# Redesigning a nanobody against bacterial RNA pyrophosphohydrolase

The target is a bacterial RNA pyrophosphohydrolase.

Target sequence: MIDSEGFRPNVGIILANDNGQVLWAKRIGHNAWQFPQGGIHFGETPEQALYRELREEVGLLPEHVQIIAQTKGWLRYRLPHRYIRPDSDPVCIGQKQKWFLLKLTASTRHIQLNLSDPPEFDEWQWVSYWYPLGQVVNFKRDVYRKAMMELCMLLPQQQTFEKSSL

Starting nanobody, numbered sequentially along the chain: EVQLVESGGGLVQPGGSLTLSCAASGSTLRIRNAAWYRQAPGKKRELVAEISSGGSTGYMDSVKGRFTISRDNAKNSVYLQMNSLRAEDTAVYYCAADLIGEIPGLLSHWGQGTLVTVSS

Computed backbone of the complex, before any changes:
Amino acid sequence: MIDSEGFRPNVGIILANDNGQVLWAKRIGHNAWQFPQGGIHFGETPEQALYRELREEVGLLPEHVQIIAQTKGWLRYRLPHRYIRPDSDPVCIGQKQKWFLLKLTASTRHIQLNLSDPPEFDEWQWVSYWYPLGQVVNFKRDVYRKAMMELCMLLPQQQTFEKSSL
Amino acid sequence: EVQLVESGGGLVQPGGSLTLSCAASGSTLRIRNAAWYRQAPGKKRELVAEISSGGSTGYMDSVKGRFTISRDNAKNSVYLQMNSLRAEDTAVYYCAADLIGEIPGLLSHWGQGTLVTVSS
């Protein structure tokens, strides 16, 4: 549902592995990579939309992940003017997003990009946490920066230098 | 240019049924997310039903159990089955969608609408 300011509610997903890397996925038919995301349906909570989008876009079920954190408020981005349909009613001028940090708790074998028809993504990879910020399309970059800044302190990290014996 | 084309509107008796159809024309791009909206005379346009690329659906409360949104990806089409129609369902019904290759979730394309009149 588009709100009174013209923003559609949406969830964004930052899925981390045990090494603090995050899932970065390629939109089908494009050389355009993004975090998984999708609209919140009428009557859905953000968490319900999160699990639905996780299933539809990356094939993961609630038992395959752990929710670590979510952003406290809505993060908004505006569309470039060329994407706005001013003759539509209601007019959509952008999205407002809640972002979730998830930890993958199952094997990567459970990641499947082809459970939807059409699929959203045709490729995925693990990347360093901050890599997406330099790669995302310009009009989403501020929302990515704000979400990633809010969540970065909760990112799972592998401890490798705390060993006292040698 | 991509056009969404609604069809299936008309005059129907209370308690009757109609099936609305929405097809994308003018492009080979496939529908990703879609929704039906309606606008009664003097009212704001309101969301009726929505469907994701994965087939997940949502409905406004007043149509739950009476209306069913569905999709046929082979025909690049979306449908709204309307049962147990009431006078308050009288409106112009609009299809909205986003397509593969566009910014997902924005419902950037809209049809011109099809009129549904529920009247004895």

None of these binders has been made or assayed, so every structure and binding effect is a prediction.

## Trial 1: E102→D

Binder E102, in CDR3, hydrogen-bonds through its backbone to target R27. Aspartate keeps its charge on a shorter side chain.

Predicted affinity increases, and D102 is carried forward. The backbone bond remains, while binder L47 gains contact with target M1 and binder S56 bonds to target E56. The shorter side chain may let the nanobody settle differently, since the local contact alone does not explain the gain.

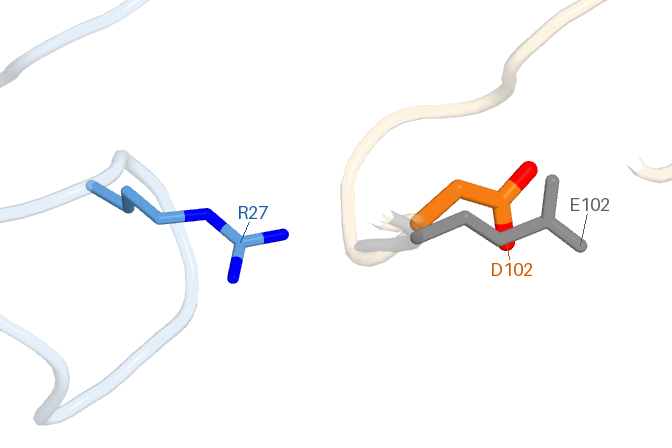
E102→D beside target R27, with the old side chain gray, the new one orange and the target blue. In every panel, a dashed line is a polar contact in that particular model; only those that persist from model to model count as bonds in the text.

## Trial 2: S53→F/G55→N

In the binder's CDR2, S53 brushes target S116, D117 and P118, and G55 grazes target E56.

The pair comes out far behind in the prediction and is dropped. The model finds no reliable placement for the nanobody. Crowding is plausible, but either substitution could be responsible.

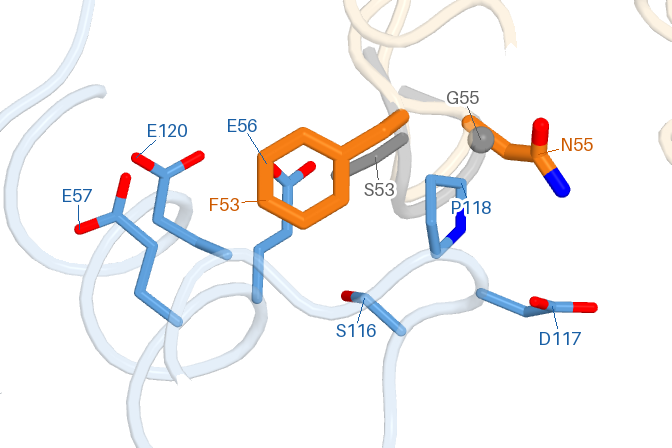
S53→F/G55→N near target E56, S116, D117 and P118.

## Trial 3: R30→Q/G55→I

Binder R30, in CDR1, forms a salt bridge with target D117 and rests against P118. Binder G55 lightly touches target E56.

This variant is a much poorer predicted binder than the best design so far, with no dependable bound structure. Glutamine cannot keep the salt bridge, and isoleucine may strain a turn suited to glycine. The two effects cannot be separated.

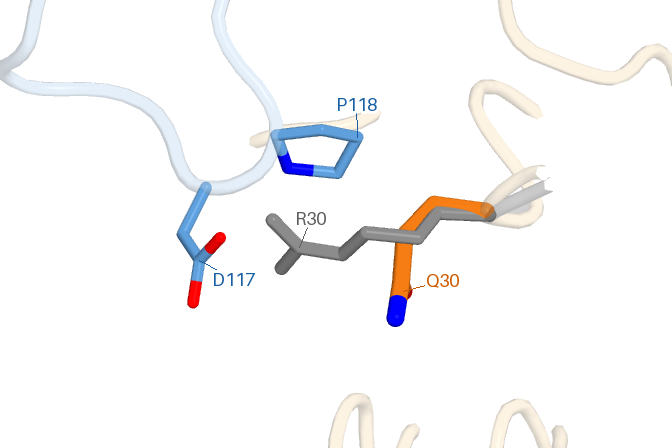
R30→Q with target D117 and P118.

## Trial 4: S53→I

Binder S53, at the edge of target residues S116 to P118, now changes alone to a branched hydrophobic residue.

Predicted affinity decreases sharply, so serine stays. No convincing complex emerges. A position with little contact can still have little room, and this one probably cannot fit a bulky nonpolar group beside an acidic surface.

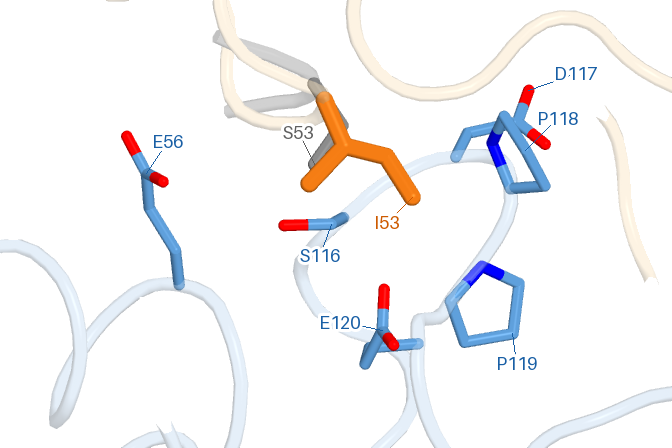
S53→I among target E56, S116, D117, P118 and E120.

## Trial 5: R32→D

Binder R32, in CDR1, lies against target E120 and forms a salt bridge with it, but also sits near the positive target R27. Aspartate reverses its charge.

By the model, the variant is far less likely to bind, and it is discarded. Its placement is uncertain. Pairing with E120 apparently matters more than relieving repulsion from R27, and aspartate would put two negative charges close together.

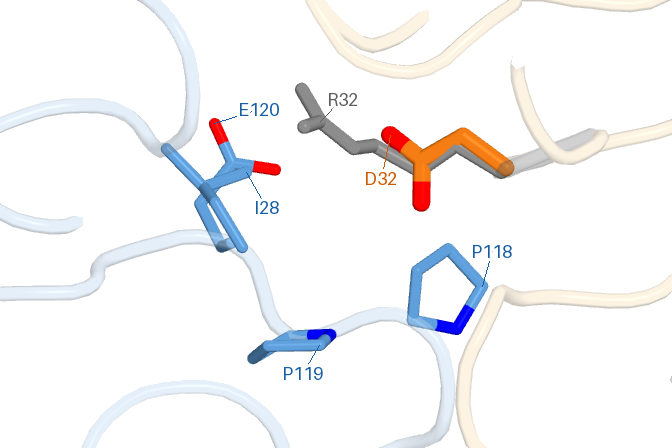
R32→D, overlaid on the earlier design's pose, with target I28, P118 and E120.

## Trial 6: R32→G/D102→E/G105→K

Binder R32 pairs with target E120. In CDR3, the backbones of D102 and G105 bond to target R27 and R8, respectively.

The prediction puts this combination far behind the best design so far, without a clear binding arrangement. It removes a salt bridge, undoes the substitution from trial 1 and brings lysine near the positive R8, any of which may contribute.

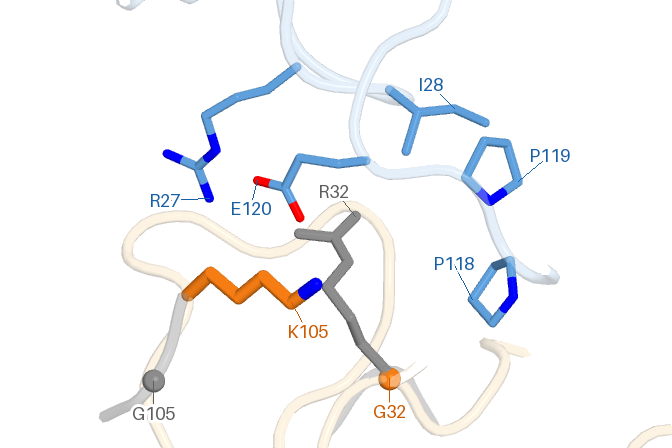
G105→K and R32→G, overlaid on the earlier design's pose, with target R27, P118 and E120.

## Trial 7: I31→R/S56→I/G101→S

These substitutions span all three CDRs. Binder I31 skims target P118, binder S56 touches target R52 and bonds to target E56, and the backbone of binder G101 bonds to target H30.

Predicted affinity decreases greatly, and none is kept. Isoleucine lacks the hydroxyl of S56, but with no trustworthy structure the cause remains open.

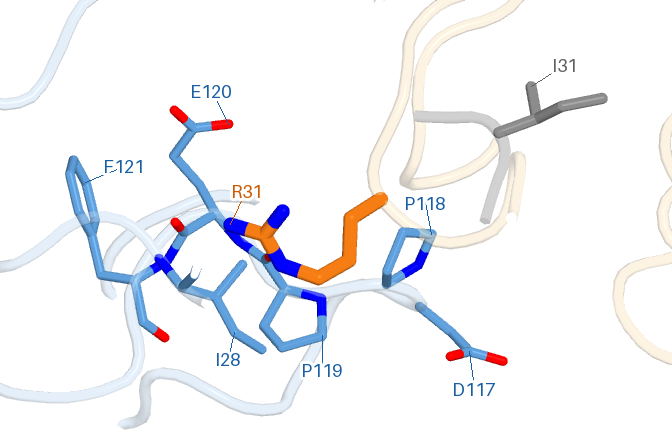
I31→R, overlaid on the earlier design's pose, near target I28 and D117 to F121.

## Trial 8: S52→H

Binder S52, in CDR2, hydrogen-bonds to target E56. Histidine is also polar, but larger.

The result is a far poorer predicted binder, so S52 remains. The model cannot settle on a complex. The ring probably does not fit where a small hydroxyl reaches the carboxylate.

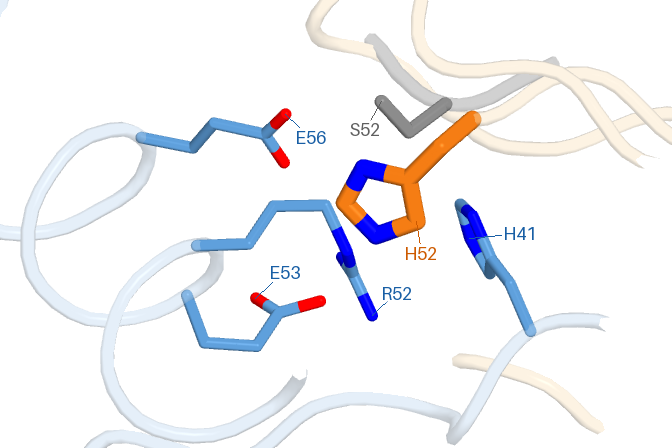
S52→H with target H41, R52, E53 and E56.

## Trial 9: G101→S/L106→F

In the binder's CDR3, G101 makes a backbone bond to target H30, and L106 leans on target L79 and Y83.

Predicted affinity is essentially unchanged, and the best design so far stands. F106 touches the same residues as leucine, S101 only grazes target R27 and H30, and binder S56 loses its bond to target E56. Both substitutions may be tolerated, or their effects may cancel. G101→S therefore seems unlikely to explain trial 7 alone.

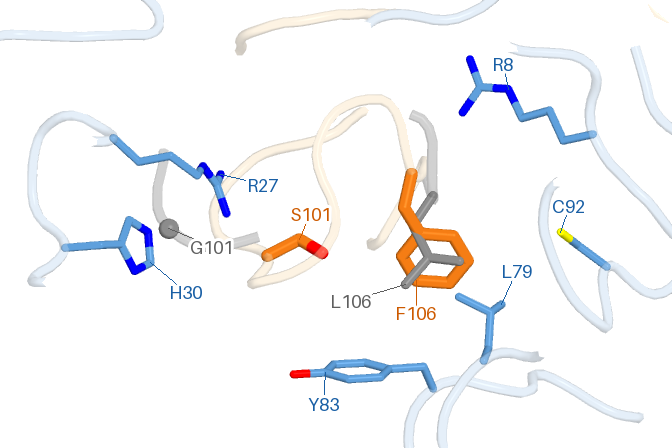
G101→S/L106→F with target R27, H30, L79 and Y83.

## Trial 10: S52→K

Binder S52 bonds to target E56, with which a lysine could in principle form a salt bridge.

The variant is much less likely to bind, by the model, and is set aside. It has no well-defined position on the target. Together with histidine, this suggests a size limit that complementary charge cannot overcome.

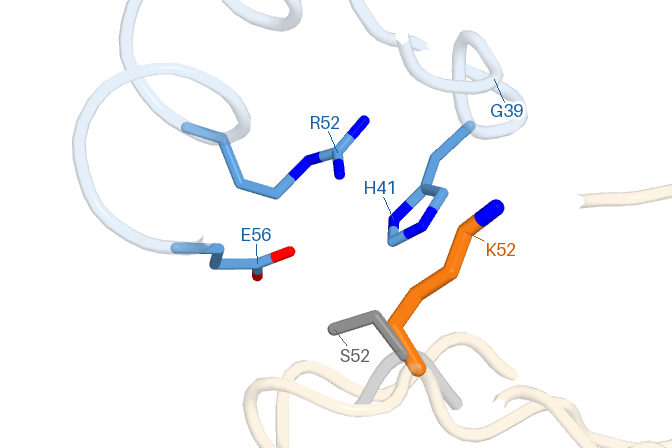
S52→K with target G39, H41, R52 and E56.

## Trial 11: R30→E/S56→A/S108→Y

Binder R30 pairs with target D117 and touches P118, while binder S56 contacts target R52 and E56. In CDR3, S108 bonds through its backbone to target R85.

This set falls far behind in the prediction and is not retained. No reliable structure results. Glutamate would be expected to repel D117, though the other substitutions may share the blame.

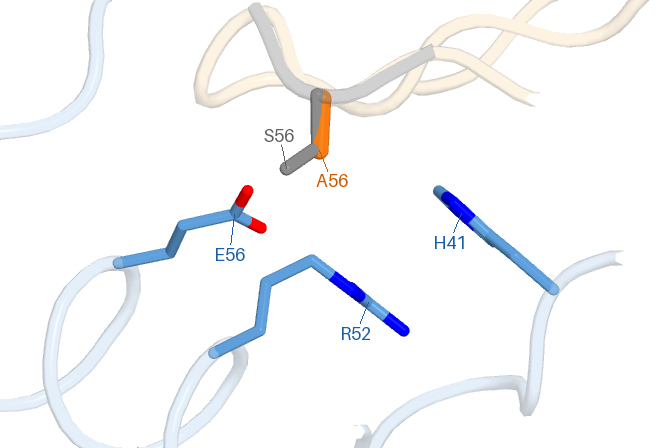
S56→A beside target H41, R52 and E56.

## Trial 12: L106→I/S108→L

Binder L106 rests on target L79 and Y83, and binder S108 makes its backbone bond to target R85.

The pair gives a better predicted binder and becomes the best design so far. The nanobody shifts: I106 contacts target L79 and Q95 and makes a backbone bond to R8, while L108 meets target I2. Binder D98 gains a salt bridge with target R8, framework R45 bonds to the backbone of target D89, and framework L47 reaches target F42.

In exchange, binder N73 and I103 lose their packing against target D117 and F139, respectively, and binder P104 loses its bond to target Q95. The gain may come from this overall reseating, with neither substitution separately credited.

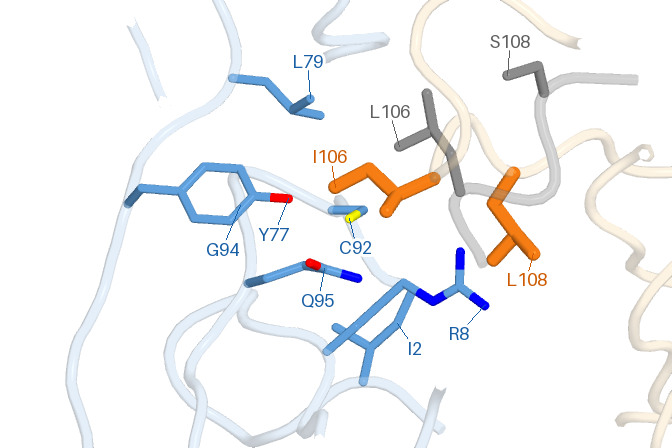
L106→I/S108→L among target I2, R8, L79 and Q95.

## Trial 13: S53→A/D98→R/P104→Y

Binder S53 only skirts target E56, S116 and D117. In CDR3, D98 pairs with target R8, and P104 sits against target L79 and Y83.

Predicted affinity increases, and all three substitutions are carried forward. A53 keeps the same light contacts, and R98 forms a salt bridge with target E120. Y104 lies against target Y83, V137 and F139 and hydrogen-bonds to R82. Binder R32 is no longer close to target R27 and gains bonds to target S116 and the backbones of E56 and P118, although binder I106 leaves target Q95.

Arginine plausibly suits the acidic patch, and tyrosine a hydrophobic surface with a polar rim, but their individual contributions are unknown.

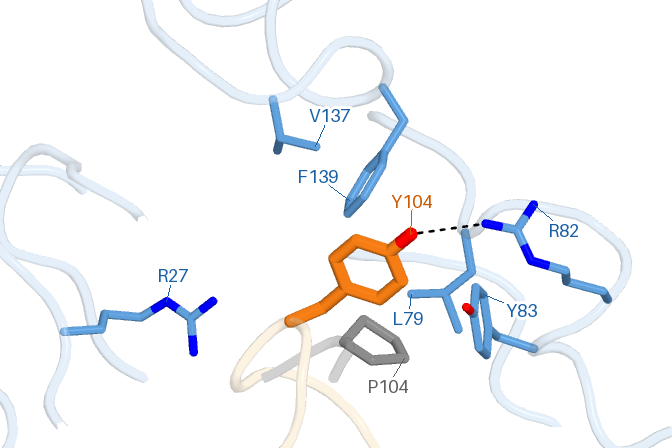
P104→Y with target L79, R82, Y83, V137 and F139.

## Trial 14: S52→N/R98→Y

Binder S52 hydrogen-bonds to target E56, and binder R98 pairs with target E120.

The variant comes out far behind in the prediction and is dropped. N52 keeps the E56 bond and touches target H41, Y98 packs against and bonds to target R8, and binder I106 gains target Y83. However, the salt bridge from position 98 disappears, as do the bonds binder R32 gained in trial 13. Those losses may outweigh the new contacts, though neither substitution is isolated.

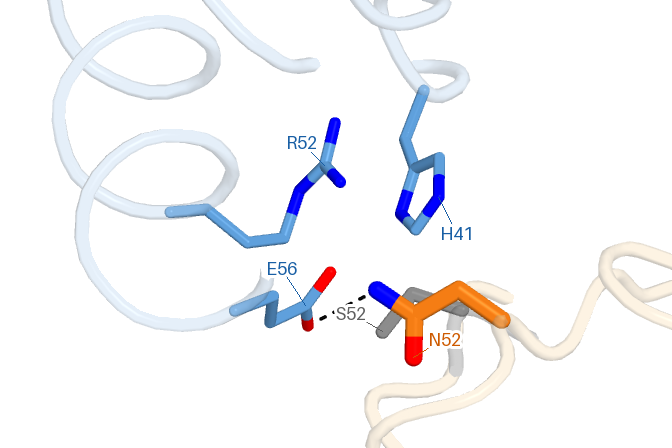
S52→N beside target H41, R52 and E56.

## Trial 15: S52→N/S56→W/I103→H

Binder S52 bonds to target E56, and binder S56 touches target R52. In CDR3, I103 rests on target H30 and makes a backbone bond to R27.

Predicted affinity decreases, leaving the best design so far in place. N52 bonds to target H41 and E56, W56 spreads over target H41, E44 and R52, and H103 moves to target Y83. Binder A53 and Y104 gain contacts with target D117 and A32, respectively.

Meanwhile, binder R32 and G54 lose their bonds to target E56, binder R45 leaves target P90, and binder R98 approaches the positive target R27. The larger side chains may add contact at the cost of better-placed interactions.

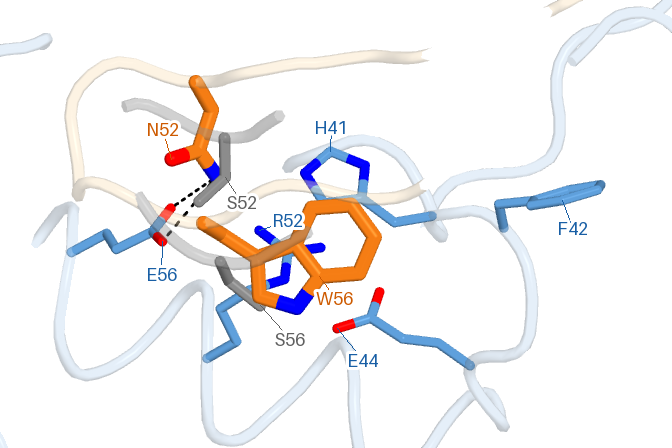
S52→N and S56→W with target H41, E44, R52 and E56.

## Trial 16: I103→T

Binder I103 touches target H30 and bonds through its backbone to R27. Threonine is similarly branched, but smaller and polar.

The variant comes out about level in the prediction and is not adopted. The backbone bond survives, while packing against H30 is lost, as is that of binder R45 and L47 against target P90 and F42. The full isoleucine side chain appears dispensable.

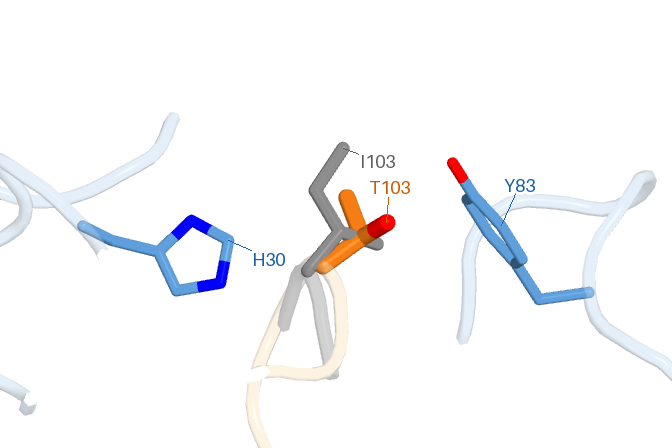
I103→T with target H30 and Y83.

## The resulting design

The overall best is the design from trial 13, carrying S53→A/D98→R/E102→D/P104→Y/L106→I/S108→L. It is a far better predicted binder than the starting nanobody, and its interface is modelled with confidence.

Final sequence: EVQLVESGGGLVQPGGSLTLSCAASGSTLRIRNAAWYRQAPGKKRELVAEISAGGSTGYMDSVKGRFTISRDNAKNSVYLQMNSLRAEDTAVYYCAARLIGDIYGILLHWGQGTLVTVSS

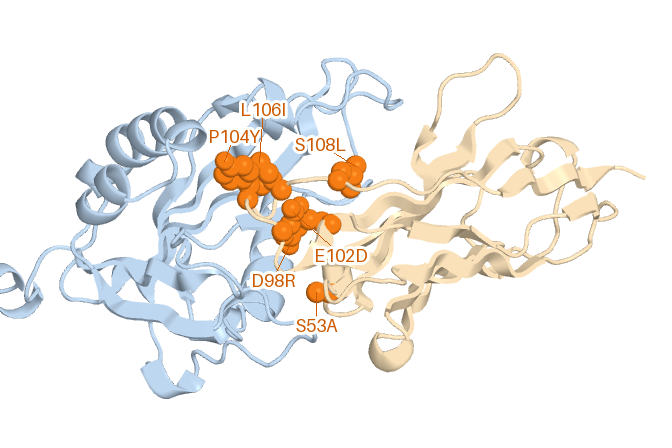
The final complex, with the target pale blue, the binder pale orange and the substituted side chains as orange spheres.

## What this target wants from a binder

The predictions favor positive side chains facing the target's acidic loop: binder R30 at target D117, and binder R32 and R98 at target E120. Every variant replacing one of these arginines falls far behind, although only R32 is changed alone.

In CDR2, they favor small residues near target E56: serine at binder positions 52 and 56, alanine or serine at 53, and glycine at 55. The evidence is clearest at 52 and 53, where single bulky substitutions sharply lower predicted affinity.

In CDR3, backbone bonds from binder positions 101 to 103 hold target R27 and H30, with aspartate preferred to glutamate at 102 and some latitude at 103. Binder Y104 and I106 cover the hydrophobic surface around target L79, Y83 and F139, though both arrive in combinations. Framework R45 and L47 add support at target D89 and F42.

By the model, the things to avoid are crowding CDR2, removing positive charge opposite the acidic loop, and adding contacts at the expense of the hydrogen bonds around binder R32.